# A nanobody against the carrier domain of TpzA

The target was the carrier domain of TpzA, a nonribosomal peptide synthetase from Aspergillus terreus. Its site combined helices and loops, with aromatic side chains lying among polar and charged ones.

Target sequence: LATTNEERTLQEIWAQVLHLPSSKVGIDDNFFHLGGDSVNGMQAVVQARARNIPHTLEEIFRWKTIAAILSHLTGRK

Starting nanobody: QVQLQESGGGLVQAGGSLRLSCTTSGFTISSAVLSWFRQAPGEEREFVGAILSALGIADYADSVKGRFTISRDNAKNTFYLQMNSLKTEDTAVYYCAKAEGGLFSVRVSRMKYWGQGTQVTVSS

Structure prediction before any mutation:
């Protein structure tokens, strides 16, 4: 369940690039297990940067879920 | 020409361990994405895990996470699947597979190259 604006934003982005309803994209779901691949993963990266949540394809591979990615990004401070 | 060949399958008791090998040729192993799939009798092939060699990162299906580990030996052009805490549900033919280029995907339909498979049988 998305509980922050950043969680909802990434949820919307992932839903769009994966062609899923937003309700099918949980914050603890692995991007690649939802049907993502390295190509639409890069599309998600580009869209997230445009919406002021910059991260990289490597971070999606490494952290895999919306929740883990956002936790990593806040921890970089 | 890309070639993949699995080996190391066999019969093992539940709770046991087994290491599979995927010997490769025709591509640069250090930058490759190599995947493992499996197929139980009467089932479709399913994703087991993959290693993104350039990043040193692996991804695993939920059903094997924590029990299976993918590694590689660049000098031998070989990838490994270490399978621990084996269950009867792990019984299957195991395949290594590669998509075109460096694509990572969990989908069978995205794989272009397959090995011939190696049988793993886990007895109770």
């Amino acid at each position: 369940l998305a509980t922050t604006n950043e969680e909802r934003t990434l949820q919307e982005i992932w839903a769009q690039v994966l062609h899923l309803p937003s309700s099918k994209v949980g914050i603890d779901d692995n991007f690649f297990h939802l049907g993502g691949d390295s190509v639409n993963g890069m599309q998600a990266v580009v869209q997230a940067r445009a919406r002021n949540i910059p991260h990289t394809l490597e971070e999606i591979f490494r952290w895999k879920t919306i929740a883990a990615i956002l936790s990593h990004l806040t921890g970089r401070k | 020409q890309v070639q993949l060949q699995e080996s190391g399958g066999g019969l093992v008791q539940a709770g046991g361990s087994l290491r599979l090998s995927c010997t490769t040729s025709g591509f640069t192993i250090s930058s490759a994405v190599l995947s493992w799939f499996r197929q139980a009798p009467g089932e479709e092939r399913e994703f087991v895990g993959a290693i993104l060699s350039a990043l040193g990162i692996a991804d695993y299906a939920d059903s094997v996470k924590g029990r299976f580990t993918i590694s590689r030996d660049n000098a031998k052009n070989t990838f490994y699947l270490q399978m621990n805490s084996l269950k009867t549900e792990d019984t299957a033919v195991y395949y290594c597979a590669k998509a075109e280029g460096g694509l990572f995907s969990v989908r069978v339909s995205r794989m272009k190259y397959w090995g011939q498979g190696t049988q793993v049988t886990v007895s109770s």

Numbering runs sequentially along each chain and follows no antibody scheme. All structures and binding effects here were computed, so experiments might show something different.

At the start, the binder's CDR2 lay against target E58, F61, R62 and K64 and hydrogen-bonded to N30 and H33. Its CDR3 met target F32, H33, D37, S38 and F61. Each variant changed two binder residues in the best design so far.

## The CDR2 and CDR3 contact surfaces

The first variant, L to Q at position 55 with L to Y at position 103, was predicted to come out ahead of the starting design. In CDR3, L103 had simply rested on target D37, whereas tyrosine also hydrogen-bonded to it and reached V39. In CDR2, Q55 only grazed target E58, where leucine had covered E58 and F61. Elsewhere, binder I57 and D59 gained packing, while Y60 lost its backbone bond to target H33 and F104 left target F61. The tyrosine seemed the likelier source of the gain, and both changes were kept.

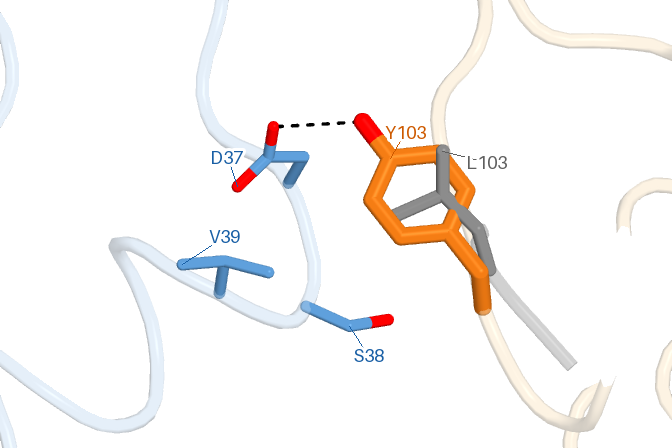
L to Y at position 103 beside target D37, S38 and V39, with the old side chain gray, the new one orange and target residues blue. Dashes in these pictures mark polar contacts in a single prediction; the text follows the consensus of the predictions, so the two can differ.

Changing I to V at position 57 and F to V at position 104 reduced predicted binding. V57 held on to target F61 and R62 but no longer reached E58. V104 retained the backbone hydrogen bonds to target S38 and leaned on S38 and F61, but gave up F32. The shorter side chains probably filled the interface less well, and neither was kept.

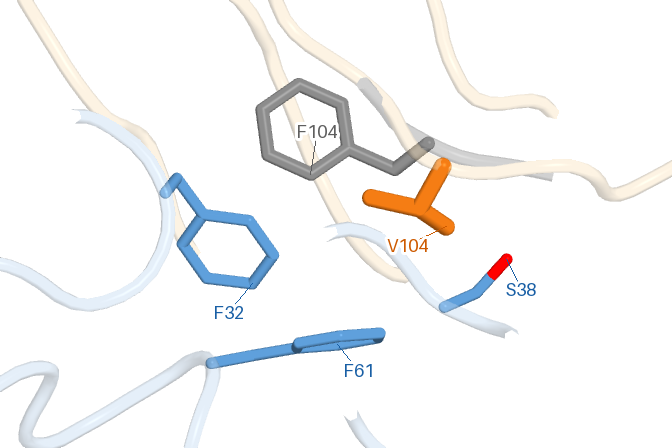
F to V at position 104, with target F32, S38 and F61.

After A to T at position 58 and G to L at position 102, modelled binding moved upward. T58 made the same backbone hydrogen bond to target K64 as alanine, and L102, like glycine, only brushed target S38. Nearby, binder Q55 replaced I57 against target E58, and Y60 regained its bond to target H33. The changed residues' own contacts did not explain the gain. This became the best design so far.

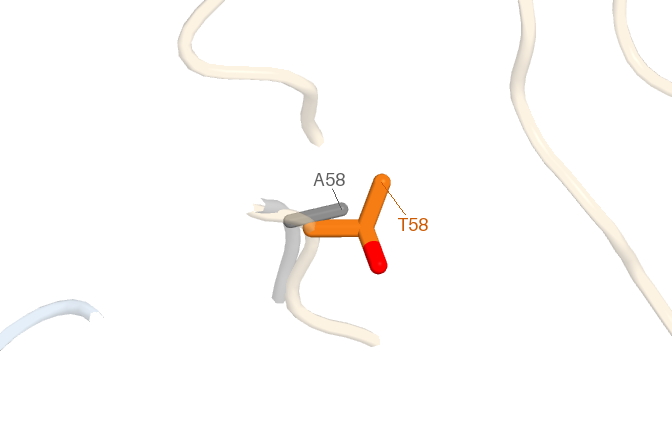
A to T at position 58, with no target residue near enough to be drawn.

The variant with Y to L at position 103 and V to T at position 106 was expected to fall behind the best design so far. Leucine still touched target D37 but lost the hydrogen bond, along with S38 and V39. T106 stayed on target F32 and added a hydrogen bond to its backbone, which apparently did not compensate. Neither change was retained.

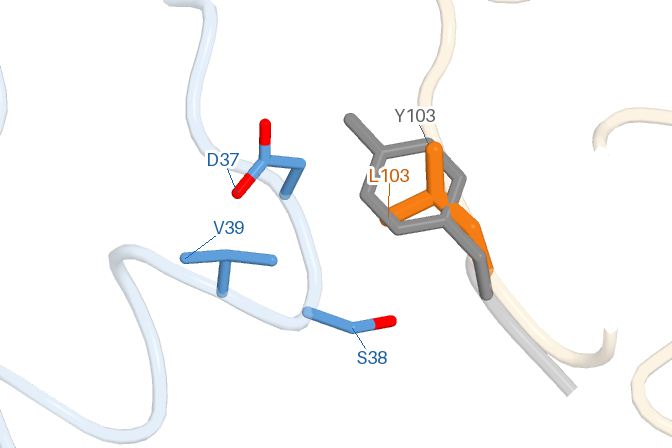
Y to L at position 103, with target D37, S38 and V39.

## Around target F61 and D37

Changing Q to W at position 55 and R to N at position 107 left predicted binding about the same. Tryptophan extended from target E58 onto F61 and gained a backbone hydrogen bond to R62. R107 had formed a salt bridge with target D37 and bonded to the G35 backbone, while asparagine found no lasting partner. A gain in one loop may have cancelled a loss in the other, and the pair was set aside.

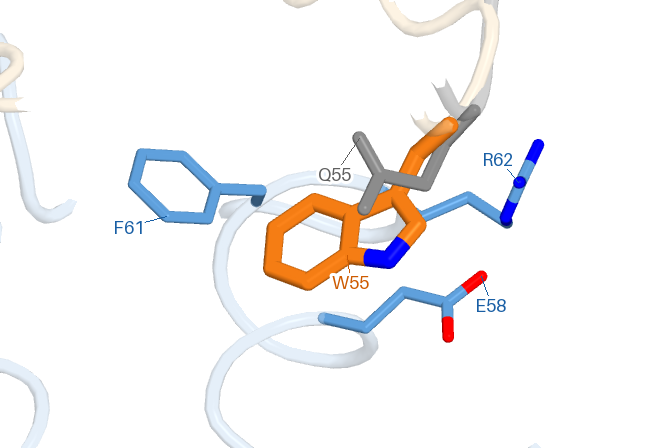
Q to W at position 55, with target E58, F61 and R62.

With L to M at position 52 and V to W at position 106, computed binding moved neither clearly up nor down. Methionine sat on target F61 as leucine had, and W106 spanned target F32 and F61 where valine had met only F32. Neighbours gained contacts with target E58 and S38, although binder D59 lost its packing against target H33. Both positions seemed to tolerate other hydrophobic residues, but neither change was adopted.

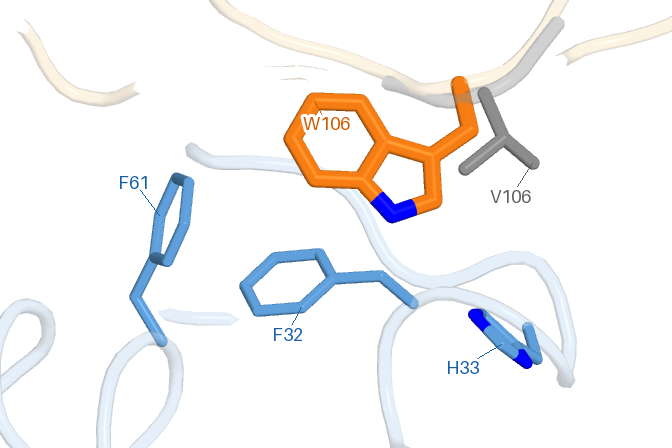
V to W at position 106, with target F32, H33 and F61.

Combining V to M at position 33 with Y to L at position 103 gave a variant predicted to trail the best design so far. Binder position 33, in CDR1, made no persistent target contact with either residue. L103 again lost the hydrogen bond to target D37 and the reach to S38 and V39, a plausible cause. Binder Q55 and Y60 also lost contacts, and the variant was dropped.

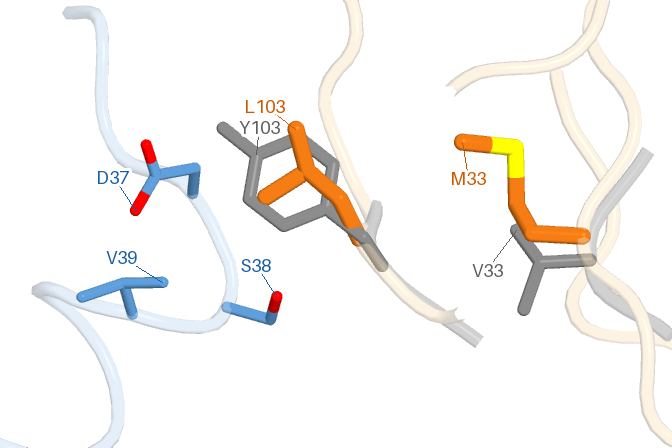
Y to L at position 103 and V to M at position 33, with target D37, S38 and V39.

Changing Q to W at position 55 and Y to R at position 103 weakened modelled binding. W55 again engaged target E58, F61 and R62, while binder Y60 lost its bond to target H33. Arginine might have paired with target D37, yet it merely skimmed S38. A complementary charge appeared to be no substitute for a well-placed tyrosine, and the pair was not kept.

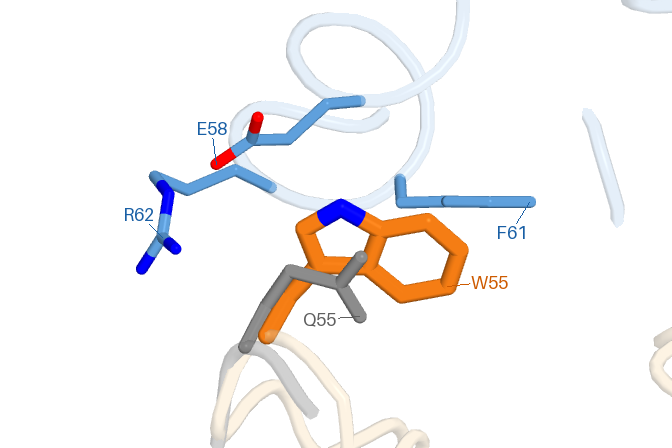
Q to W at position 55, with target E58, F61 and R62.

## Target F32, H33 and their polar surroundings

After F to G at position 104 and V to L at position 106, predicted binding fell sharply. F104 had lain against target F32 and F61, with V106 also on F32. The variant could not be placed reliably on the target, so its contacts were unknown. Glycine removed the ring and may have loosened the backbone that bonded to target S38, though leucine could have contributed. Both were discarded.

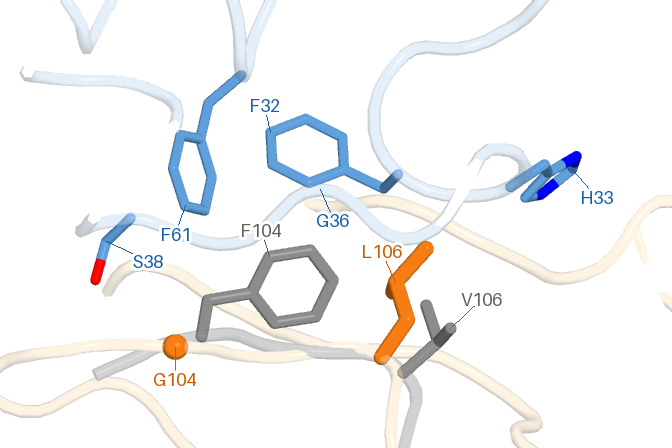
F to G at position 104 and V to L at position 106, with target F32, H33, G36, S38 and F61.

The variant with D to N at position 59 and S to F at position 105 was predicted to come out far behind the best design so far. D59 had hydrogen-bonded to target N30 and H33 and lain against H33 and K64, while S105 sat just within reach of target G36 and D37. Again no trustworthy arrangement emerged, and the variant was dropped. Losing the carboxylate, crowding the target loop with a ring, or both could have been responsible.

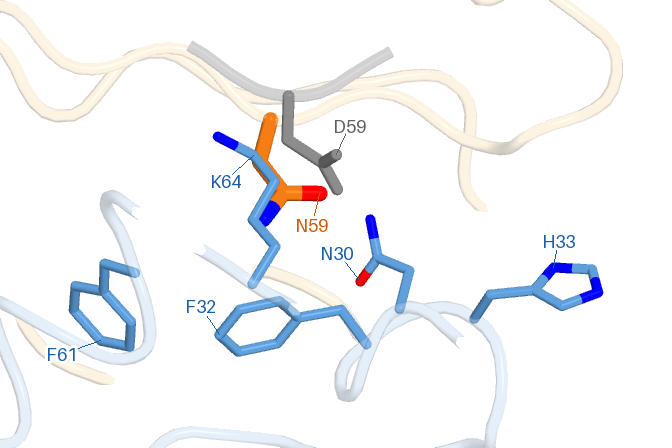
D to N at position 59, with target N30, F32, H33, F61 and K64.

Changing Q to K at position 55 and R to H at position 110 did not appreciably alter computed binding. Lysine lay on target E58 as glutamine had, without forming a salt bridge. H110 gave up arginine's salt bridge to target D37, and binder Y60 lost its bond to target H33. That bridge may have been worth little, unless lysine offset its loss. The best design so far was unchanged.

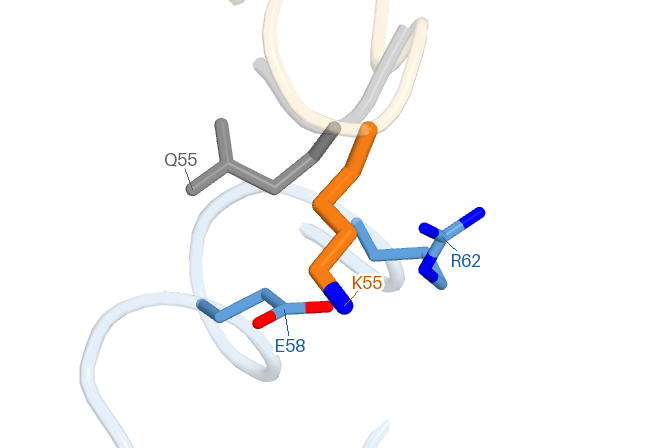
Q to K at position 55, with target E58 and R62.

## The target stretch from G35 to V39

With Y to W at position 103 and R to W at position 107, modelled binding moved steeply downward. W103 touched only target V39 and W107 only target G35. The tyrosine's hydrogen bond and the arginine's salt bridge to target D37 were gone, as was the bond to the G35 backbone. This loop seemed to need polar partners more than bulk, and neither tryptophan was kept.

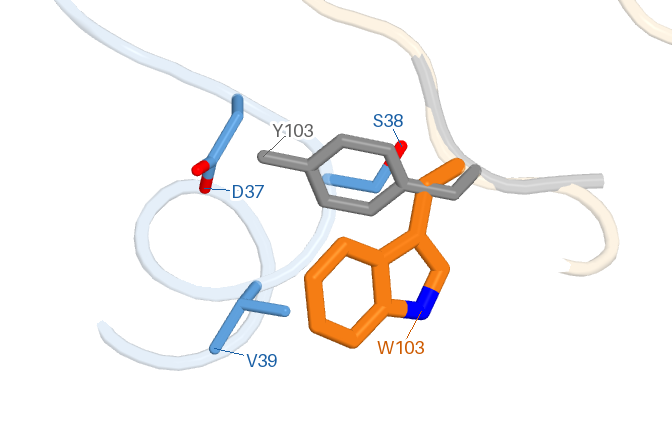
Y to W at position 103, with target D37, S38 and V39.

The variant with L to G at position 102 and Y to L at position 103 was expected to rank below the best design so far. Position 102 hardly met target S38 either way. L103 rested on target D37 and S38 but lacked the hydrogen bond and the V39 contact, although binder V106 gained target H33. The variant was rejected, like every return to L103, which pointed to a preference for tyrosine.

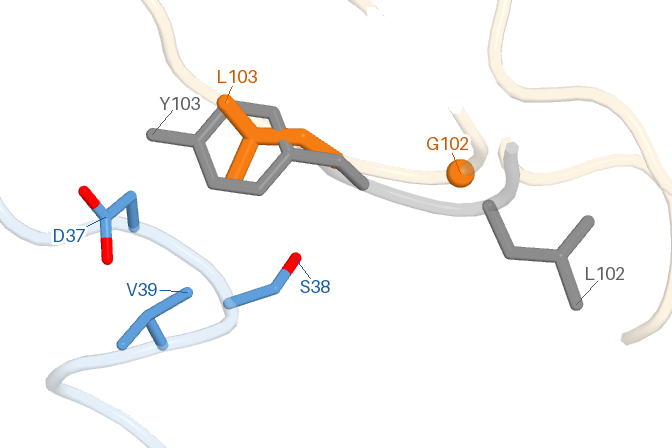
Y to L at position 103 and L to G at position 102, with target D37, S38 and V39.

## The target's E58 to R62 helix and neighbouring F32

Changing Q to N at position 55 and V to A at position 106 greatly reduced predicted binding. N55 made only glancing contact with target E58 and R62, and A106 scarcely reached target F32. Binder I57 picked up target E58, but shortening both side chains probably left the interface underfilled. Neither change went forward.

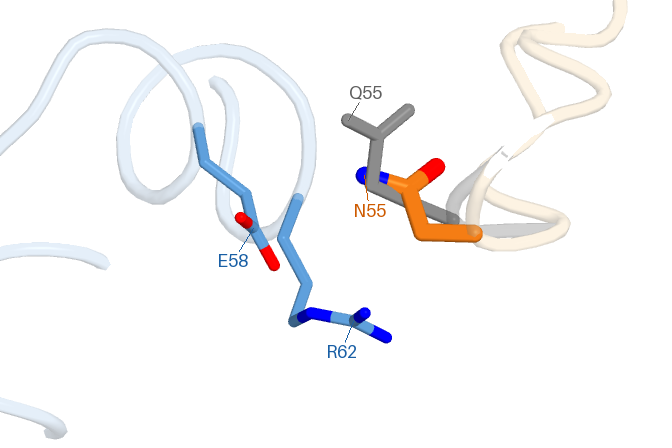
Q to N at position 55, with target E58 and R62.

After Q to M at position 55 and F to Y at position 104, computed binding rose. Methionine covered target F61 as well as E58 and gained a backbone hydrogen bond to R62, suggesting that a long, flexible, nonpolar chain suited this helix. Y104 preserved phenylalanine's contacts with target F32, F61 and S38. The new contacts belonged to M55, but the two effects could not be separated. Both were carried forward.

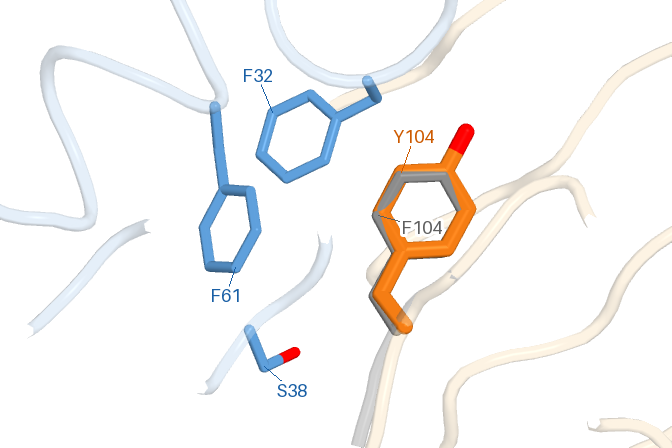
F to Y at position 104, with target F32, S38 and F61.

The variant with M to H at position 55 and Y to N at position 104 was predicted to land far behind this new best design. Histidine lost target F61 and R62 and only brushed E58. N104 kept the backbone bonds to target S38 and contact with F61, but lost F32. As with valine there, backbone bonding seemed insufficient without a ring, and the variant was dropped.

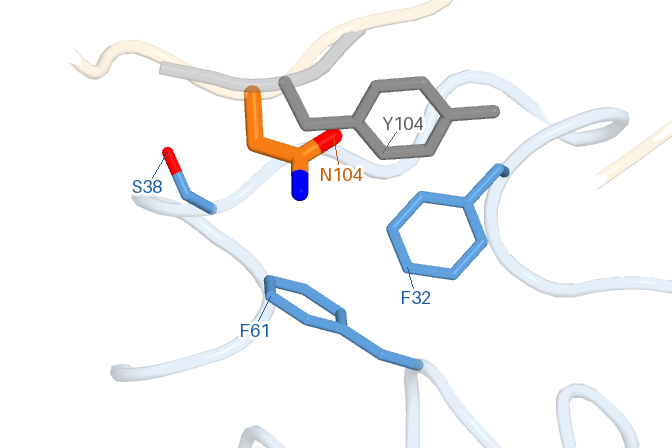
Y to N at position 104, with target F32, S38 and F61.

## The whole interface

The best design overall carried M55, T58, L102, Y103 and Y104. Its predicted binding was far better than the start's, and its interface was modelled with confidence.

Final nanobody: QVQLQESGGGLVQAGGSLRLSCTTSGFTISSAVLSWFRQAPGEEREFVGAILSAMGITDYADSVKGRFTISRDNAKNTFYLQMNSLKTEDTAVYYCAKAEGLYYSVRVSRMKYWGQGTQVTVSS

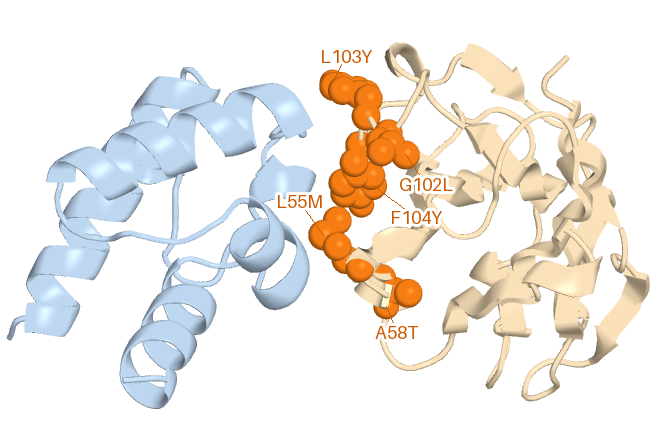
The final complex, with the target pale blue, the binder pale orange and side chains that differ from the start as orange spheres.

Because changes came in pairs, preferences at single positions remained inferences. In CDR3, the predictions favored tyrosine at 103 to bond with target D37 and cover S38 and V39. They favored an aromatic ring at 104 against target F32 and F61, with its backbone bonded to S38, and a hydrophobic residue at least as large as valine at 106. R107 appeared to be a useful partner for target D37, while R110 seemed more dispensable.

In CDR2, the predictions favored methionine at 55, joining L52 and I57 around target F61, and keeping aspartate at 59 facing target N30 and H33. They disfavored variants with small residues at 104, alanine at 106, or leucine, arginine or tryptophan at 103, as well as a neutral residue at 59 combined with bulk at 105.